User: The target is a bacterial DUF4145 domain-containing protein: MKSETLIYPRSSSRTSISAELIPEQIFKDYTESANVLSISPKASAALSRRCLQNLIQNYAGIKGKSLDDEITQLISTGKLPTYITASIDAIRNIGNFAAHPKKSQQSGEIVEVETGEAEWTLDVLESLFDFYFIQPSIINEKKDALNKKLNDLGKPKMK

The starting design is a 94-residue minibinder: GLERFARDVYNEVRRRFGEAYLEPLEVRRSAFGFIIREMIIRFEHDGLEYALRLLRIEDPETGVYMVRVYLISEDPAPLVEYFRDEVDRIARQQ

This is the structural model for those sequences.
């Protein structure tokens, strides 16, 4: 049986993302999404949608009537890097489609989520993890190390 | 674009494995309005058929896009790291 293996981009090592930096419930949905991707891009996209909505509501502090509304509000804050906001805007409908399958208007066949589309959604989640959870932790670690040096020199710590 | 990238990958496949076939560019629209460009490179190695599936998925409203390459095979393990290294190198030259 032939398999399809991702060659490019090099995997961000989706399995190497540390659970200790990411809130447990968010990381669980992300992990399940990544694990099921090769079996069902549709299931992966649906799990990624749930993960994204949880992140937006509980860590970006935005609650709206729908994920689409929440994404619009998140983008309007102007707080995210442009590359993240452009990608979120592009993928917003993939999650909705995965939850509510549609037929092609031209062929009448059910339209399926492609693996690349599901992967794009996972890429967006990883960028958000980096922005909300990973980079703040790295910054705090660097501040703690510098504060130890400042303390050894008898100087006040950073705020 | 995808055609230059695919040609460069195709040239590397020929250099390393001999004969290869580069399929023509296929362009389609997804149900989400994305432009999907696809090219496939087919070759054989050690009696097995291999294919590289190169995709470019673009949101035409914003111009944001992503590129993916997949290795299709019954036994991908011997070639996975080779292609990851070489395709990444070629992609950085784009």
């Amino acid at each position: 049986m032939k398999s399809e293996t991702l060659i490019y981009p090099r995997s961000s090592s989706r399995t190497s993302i540390s659970a200790e930096l990411i809130p447990e419930q968010i990381f669980k949905d992300y992990t399940e999404s990544a694990n099921v991707l090769s079996i069902s891009p549709k299931a992966s996209a649906a799990l990624s949608r749930r993960c994204l909505q949880n992140l937006i509501q509980n860590y970006a502090g935005i609650k709206g009537k729908s994920l689409d509304d929440e994404i619009t509000q998140l983008i309007s804050t102007g707080k995210l890097p442009t590359y993240i906001t452009a990608s979120i805007d592009a993928i917003r409908n993939i999650g909705n489609f995965a939850a509510h399958p549609k037929k092609s208007q031209q062929s009448g066949e059910i339209v399926e989520v492609e693996t690349g589309e599901a992967e794009w959604t996972l890429d967006v989640l990883e960028s958000l993890f980096d922005f909300y959870f990973i980079q703040p932790s790295i910054i705090n670690e660097k501040k703690d190390a510098l504060n130890k040096k400042l303390n050894d020199l008898g100087k006040p710590k950073m705020k | 674009g995808l055609e230059r990238f695919a040609r460069d990958v195709y040239n590397e496949v020929r250099r390393r494995f001999g004969e290869a076939y580069l399929e023509p560019l296929e362009v389609r629209r997804s149900a989400f309005g994305f432009i999907i460009r696809e090219m496939i490179i087919r070759f054989e190695h050690d009696g097995l058929e291999y294919a590289l599936r190169l995709l470019r998925i673009e949101d035409p409203e914003t111009g944001v896009y992503m590129v993916r390459v997949y290795l299709i095979s019954e036994d991908p393990a011997p070639l996975v790291e080779y292609f990851r290294d070489e395709v990444d190198r070629i992609a950085r030259q784009q």

Where does it sit?

Reply: Against the target's N-terminal strand and a neighbouring surface of helices and loops, including I94, E117 and W120. All structures and binding effects here are computed, not measured.

User: The first trial is D85Q. Binder D85, in helix 2, forms a salt bridge with target R10. Is binding preserved, improved or reduced?

Reply: Preserved, in the prediction. Glutamine only grazes R10, suggesting this bridge is dispensable. The starting design stays.

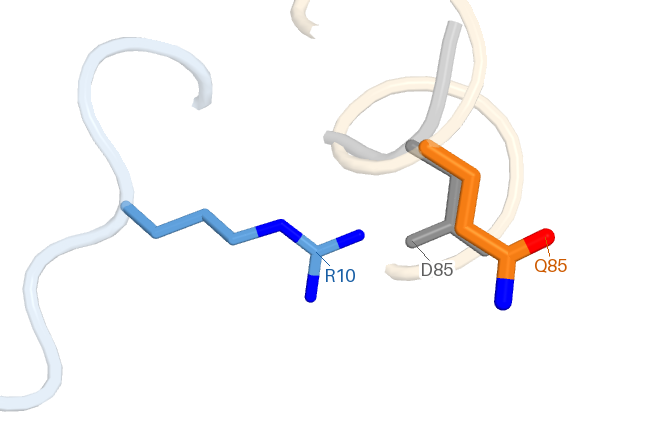
D85Q beside target R10, with the old side chain gray, the new orange and target residues blue. These views use one predicted model apiece and draw its polar contacts as dashes; the discussion ignores those that don't recur across predictions.

User: Binder loop residue A31 touches target V111, while binder M39 has no stable contact. Does A31K/M39K enhance binding?

Reply: No, predicted binding is essentially unaltered. K31 keeps V111 and pairs with target E109, perhaps too exposed to water to help, and K39 finds no partner. Neither edit is kept.

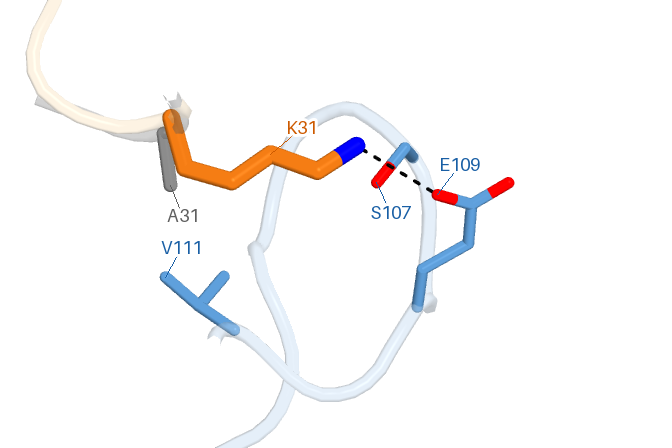
A31K with target S107, E109 and V111.

User: Binder S30 hydrogen-bonds to target E117. Real talk, is S30Q bad news for binding?

Reply: No, the prediction is neutral. Q30 rests against target E32, possibly offsetting the binder's lost contacts with target E114 and E117. Serine stays.

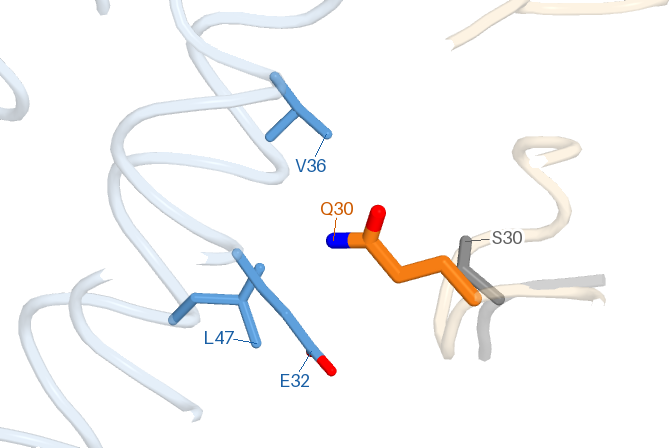
S30Q with target E32, V36 and L47, the old binder overlaid on the new pose.

User: Binder D59 touches target A90, binder Y65 grazes target W120, and binder D88 skims target Y8 and R10. Would D59Y/Y65P/D88E hurt the grip?

Reply: No, it is expected to hold steady. Y59 adds target W120 and a hydrogen bond to N93, E88 pairs with R10, and P65 loses contact. Binder I57 and V64 leave W120, which may cancel the gains. None is kept.

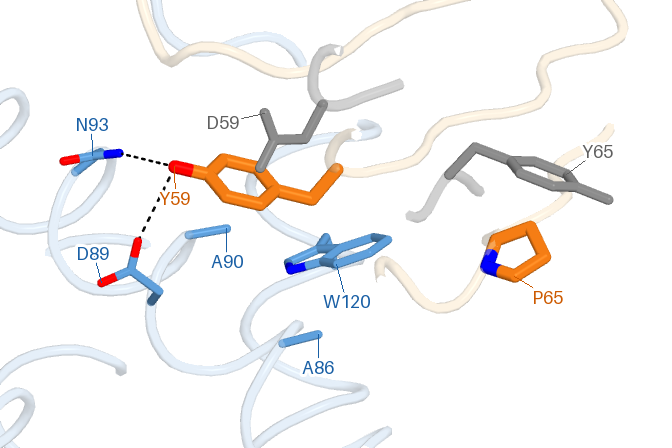
D59Y/Y65P with target A86, D89, A90, N93 and W120.

User: Binder L55, in strand 3, has no lasting target contact. True or false: L55R would boost affinity.

Reply: True, predicted affinity goes up. The long, positive arginine plausibly suits this acidic patch, taking over a salt bridge to target E119 from binder R68. This becomes the best design so far.

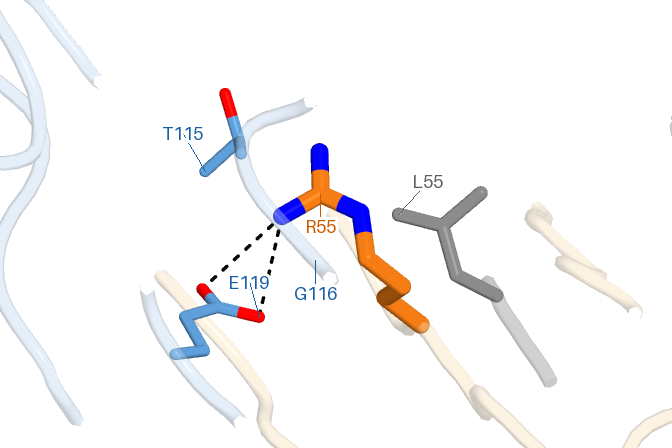
L55R with target T115, G116 and E119.

User: In binder strand 4, V69 packs against target I7 and Y8 and bonds to their backbone, while S73 pairs with target S3. Does V69N/S73Y preserve, improve or reduce binding?

Reply: It reduces predicted binding and is dropped. Backbone pairing survives and Y73 hydrogen-bonds to target T5, but binder L71, F83 and A91 lose their packing on target I7 or Y8. Polar asparagine may unsettle this hydrophobic cluster, though either edit could be responsible.

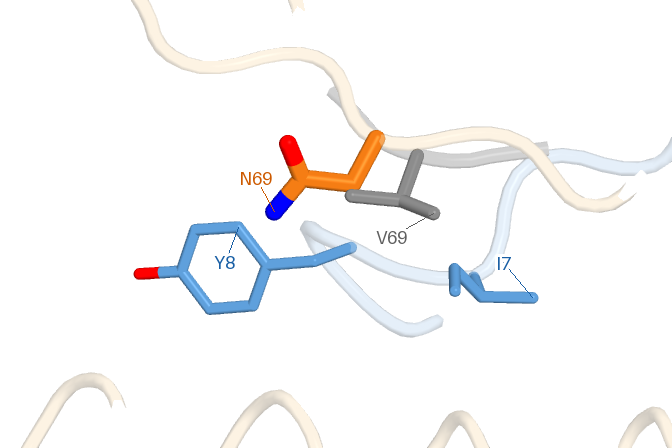
V69N with target I7 and Y8.

User: Binder loop residue F32 lies against target N93, I94, F97, V111 and E117. Is binding enhanced by F32H?

Reply: Yes, modelled binding is enhanced. Histidine retains most of that packing and hydrogen-bonds to E117 and the N93 backbone, so a polar ring seems to suit this mixed surface. F32H joins L55R.

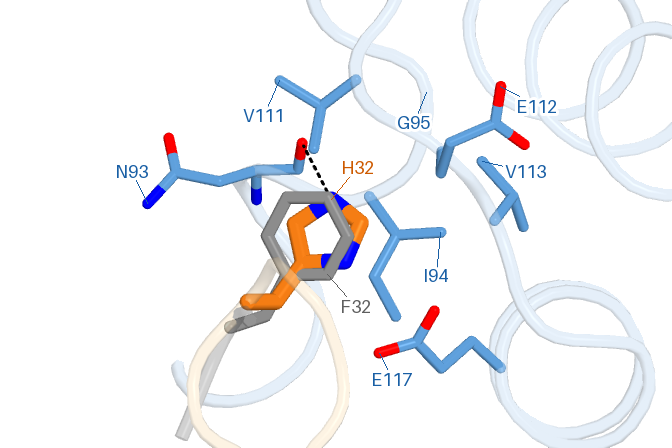
F32H with target N93, I94, G95, V111 and E117.

User: Binder I57 touches target G116, binder M66 touches target E119, and both meet target W120, which binder Y65 grazes. Is I57F/Y65V/M66F bad news?

Reply: No, good news: predicted binding rises. F57 covers target E114, G116 and E117, F66 covers G116 and W120, and V65 makes no stable contact. The E119 bridge returns from binder R55 to R68. Flat rings may fit well over glycine, but no single edit can take the credit. All three carry forward.

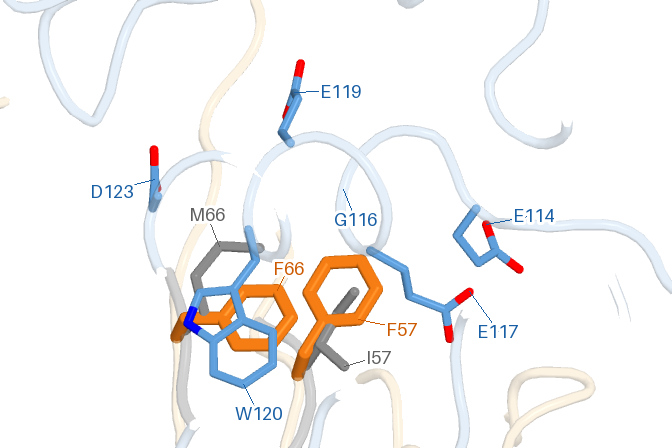
I57F/M66F with target E114, G116, E117, E119, W120 and D123.

User: Binder F34 meets target I94 and E117, binder F66 meets target G116 and W120, and binder V69 meets target I7 and Y8. Would F34R/F66W/V69W hurt the grip?

Reply: Yes, it is predicted to weaken greatly, so the edits are dropped. R34 only brushes target A90 and W120, W66 keeps just W120, and W69 retains valine's contacts. Lost packing at 34 or crowding by the tryptophans could explain it.

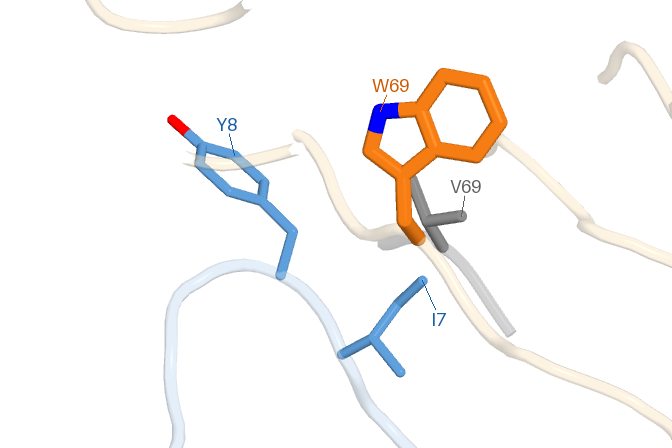
V69W with target I7 and Y8.

User: True or false: V69T alone, at that same contact with target I7 and Y8, would boost affinity.

Reply: False; computed affinity stays level. Threonine preserves the packing and backbone bonds, probably because it shares valine's branched shape. Valine stays.

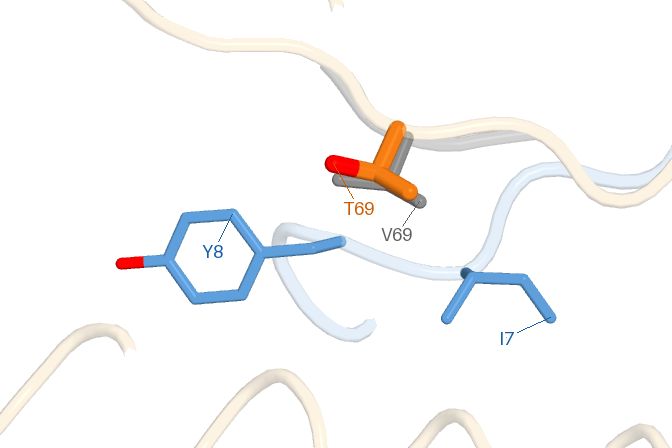
V69T with target I7 and Y8.

User: Binder L54 has no stable target contact, and binder V64 touches target A86, A90 and W120. Is binding preserved, improved or reduced following L54F/V64A?

Reply: Improved, by prediction. A64 keeps A86 and W120, and F54 stays off the target. Binder F34 gains target A90 and W120, and binder F5 reaches target Y8, suggesting the pair helps the binder settle. Both enter the best design so far.

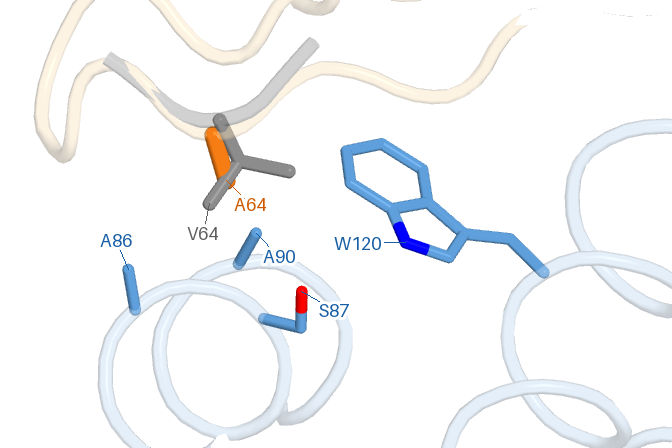
V64A with target A86, S87, A90 and W120.

User: Binder E61 sits in a loop without a regular target partner. Does E61K enhance binding?

Reply: No, computed binding is essentially unaltered. Lysine finds no partner either, and binder H32 loses its bond to the target N93 backbone at no apparent cost. The edit is left out.

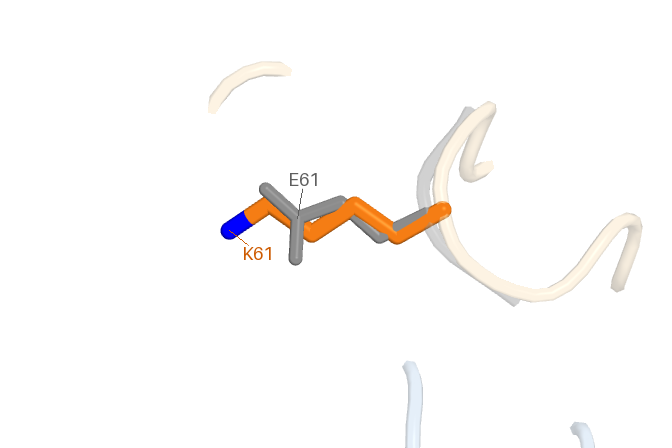
E61K, with no target residue near enough to draw.

User: Binder F66 now lies against target E119, W120 and D123. Real talk, is F66V bad news?

Reply: Yes, predicted binding suffers badly. Valine reaches only W120, and neighbouring binder V67 and R68 lose target Y8 and P9. It is probably too short to fill this space, so phenylalanine stays.

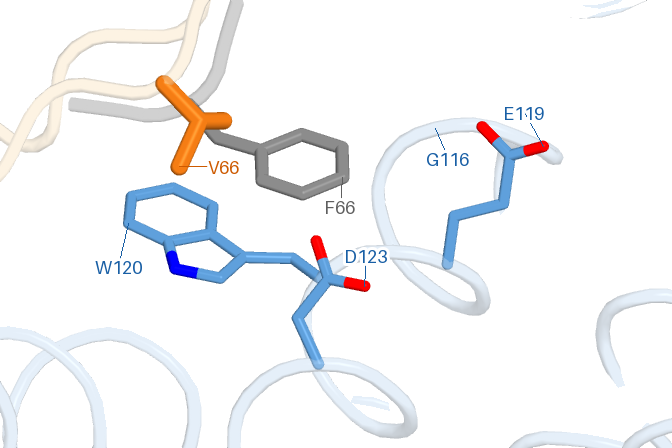
F66V with target G116, E119, W120 and D123.

User: Binder G1 makes no lasting target contact. Would G1S hurt the grip?

Reply: No, binding is expected to hold steady, presumably because serine also stays clear of the target. Glycine remains.

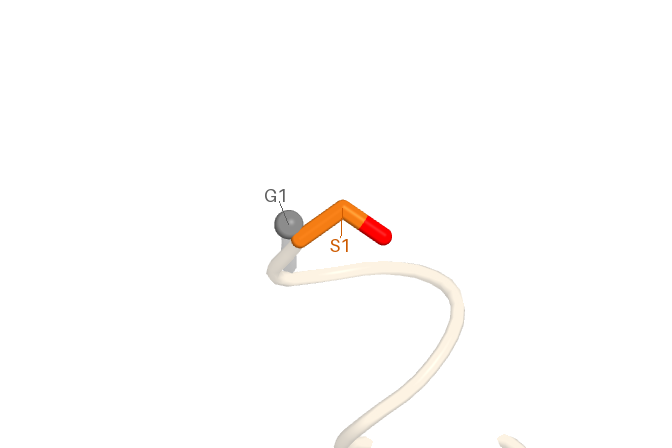
G1S, with no target residue close enough to show.

User: Binder S30 hydrogen-bonds to target E117, and binder F34 nestles among target A90, I94, E117 and W120. True or false: S30I/F34Y would boost affinity.

Reply: False; predicted affinity falls sharply. The binder shifts, neither new residue holds a contact, and binder R28 and H32 lose target E114 and I94. Removing serine's hydrogen bond or forcing a hydroxyl into a packed site might be the cause. Both are dropped.

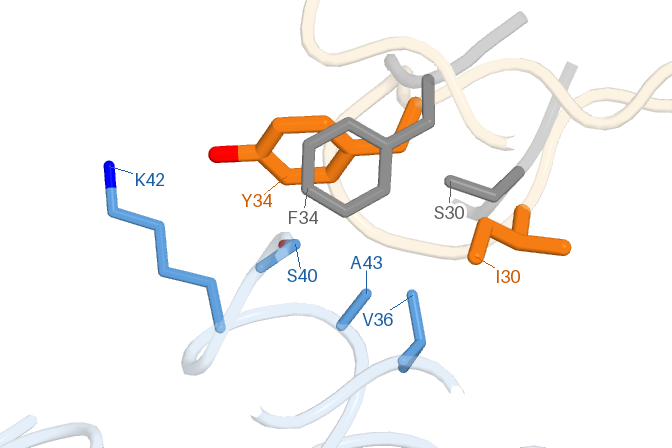
S30I/F34Y with target V36, S40, K42 and A43, the old binder overlaid on the new pose.

User: Binder D59 touches target A90, and binder V65 grazes target W120. Binder R84 lies on target I7 and hydrogen-bonds with L6 and R10. Does D59V/V65A/R84K preserve, improve or reduce binding?

Reply: It greatly reduces modelled binding and is discarded. V59 moves to W120, A65 has no partner, and K84 keeps only I7. Losing arginine's hydrogen bonds may matter, but this trial cannot separate the edits.

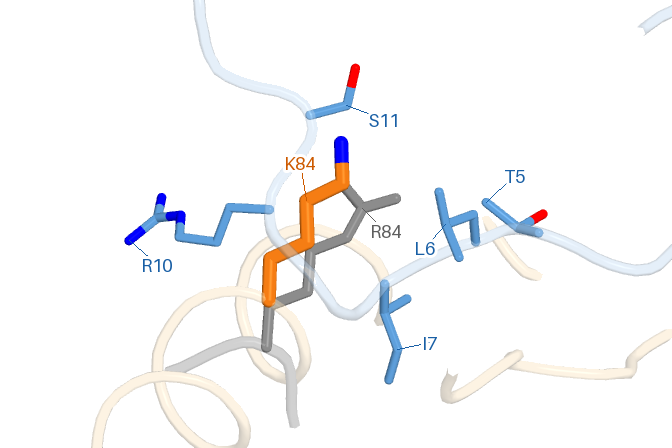
R84K with target T5, L6, I7, R10 and S11.

User: Binder E26, in strand 1, has no stable target contact. Is binding enhanced by E26P?

Reply: No, the prediction is essentially unaltered. Proline also stays off the target and seems tolerated, although it often disrupts strands. It is not kept.

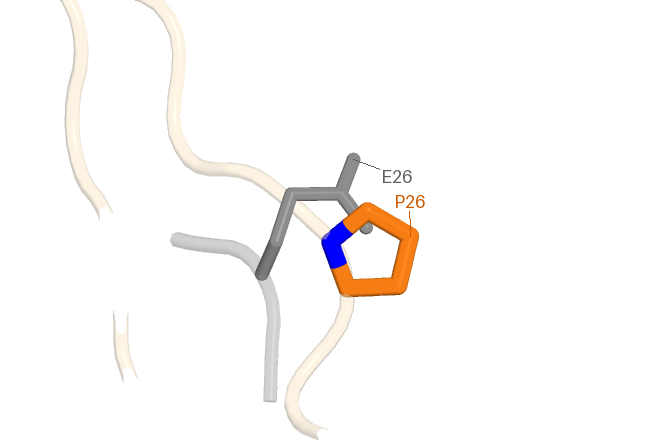
E26P, with no target residue within drawing range.

User: Binder H32 hydrogen-bonds to target N93, G95 and E117 and touches I94, V111 and V113. Binder R68 forms salt bridges with target E119 and D123 and touches L6 and P9. Is H32I/R68I bad news?

Reply: Yes, computed binding suffers severely. The binder moves, I32 loses contact, and I68 merely skims target L6 and Y8. The likely reason is that isoleucine cannot replace either residue's polar interactions, though their shares are unknown. Neither edit is kept.

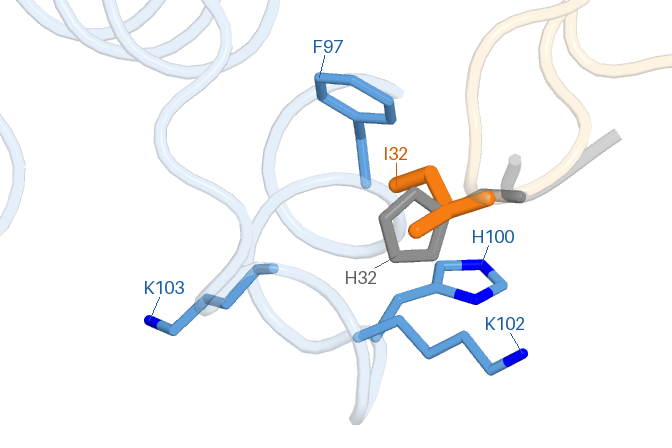
H32I with target F97, H100, K102 and K103, the old binder overlaid on the new pose.

User: Which design is best overall?

Reply: The one carrying F32H/L54F/L55R/I57F/V64A/Y65V/M66F, predicted to bind far better than the start: GLERFARDVYNEVRRRFGEAYLEPLEVRRSAHGFIIREMIIRFEHDGLEYALRFRRFEDPETGAVFVRVYLISEDPAPLVEYFRDEVDRIARQQ

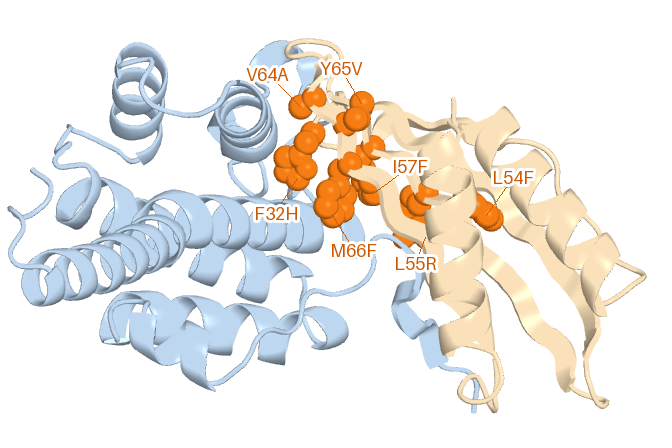
The final complex, with the target pale blue, the binder pale orange and changed side chains as orange spheres.

User: What does this target want from a binder?

Reply: The predictions favor a strand whose positions 69, 71 and 73 pair with the target backbone between S3 and Y8, with hydrophobic packing around target I7 and Y8. Compact, branched valine or threonine suits binder 69.

Across the target's helices and loops, they favor binder histidine at 32 for packing plus hydrogen bonds, phenylalanine at 66 against target W120, and arginine at 55 near target E119. Support for binder S30, F34, F57, a small residue at 64, and arginines at 68 and 84 is less direct, resting on contacts and combined edits.

They argue against shrinking binder 66 to valine and, less certainly, against a charge or hydroxyl at 34, asparagine or tryptophan at 69, and isoleucine at 30, 32 or 68. Extra salt bridges to target R10 or E109 bring no evident predicted gain.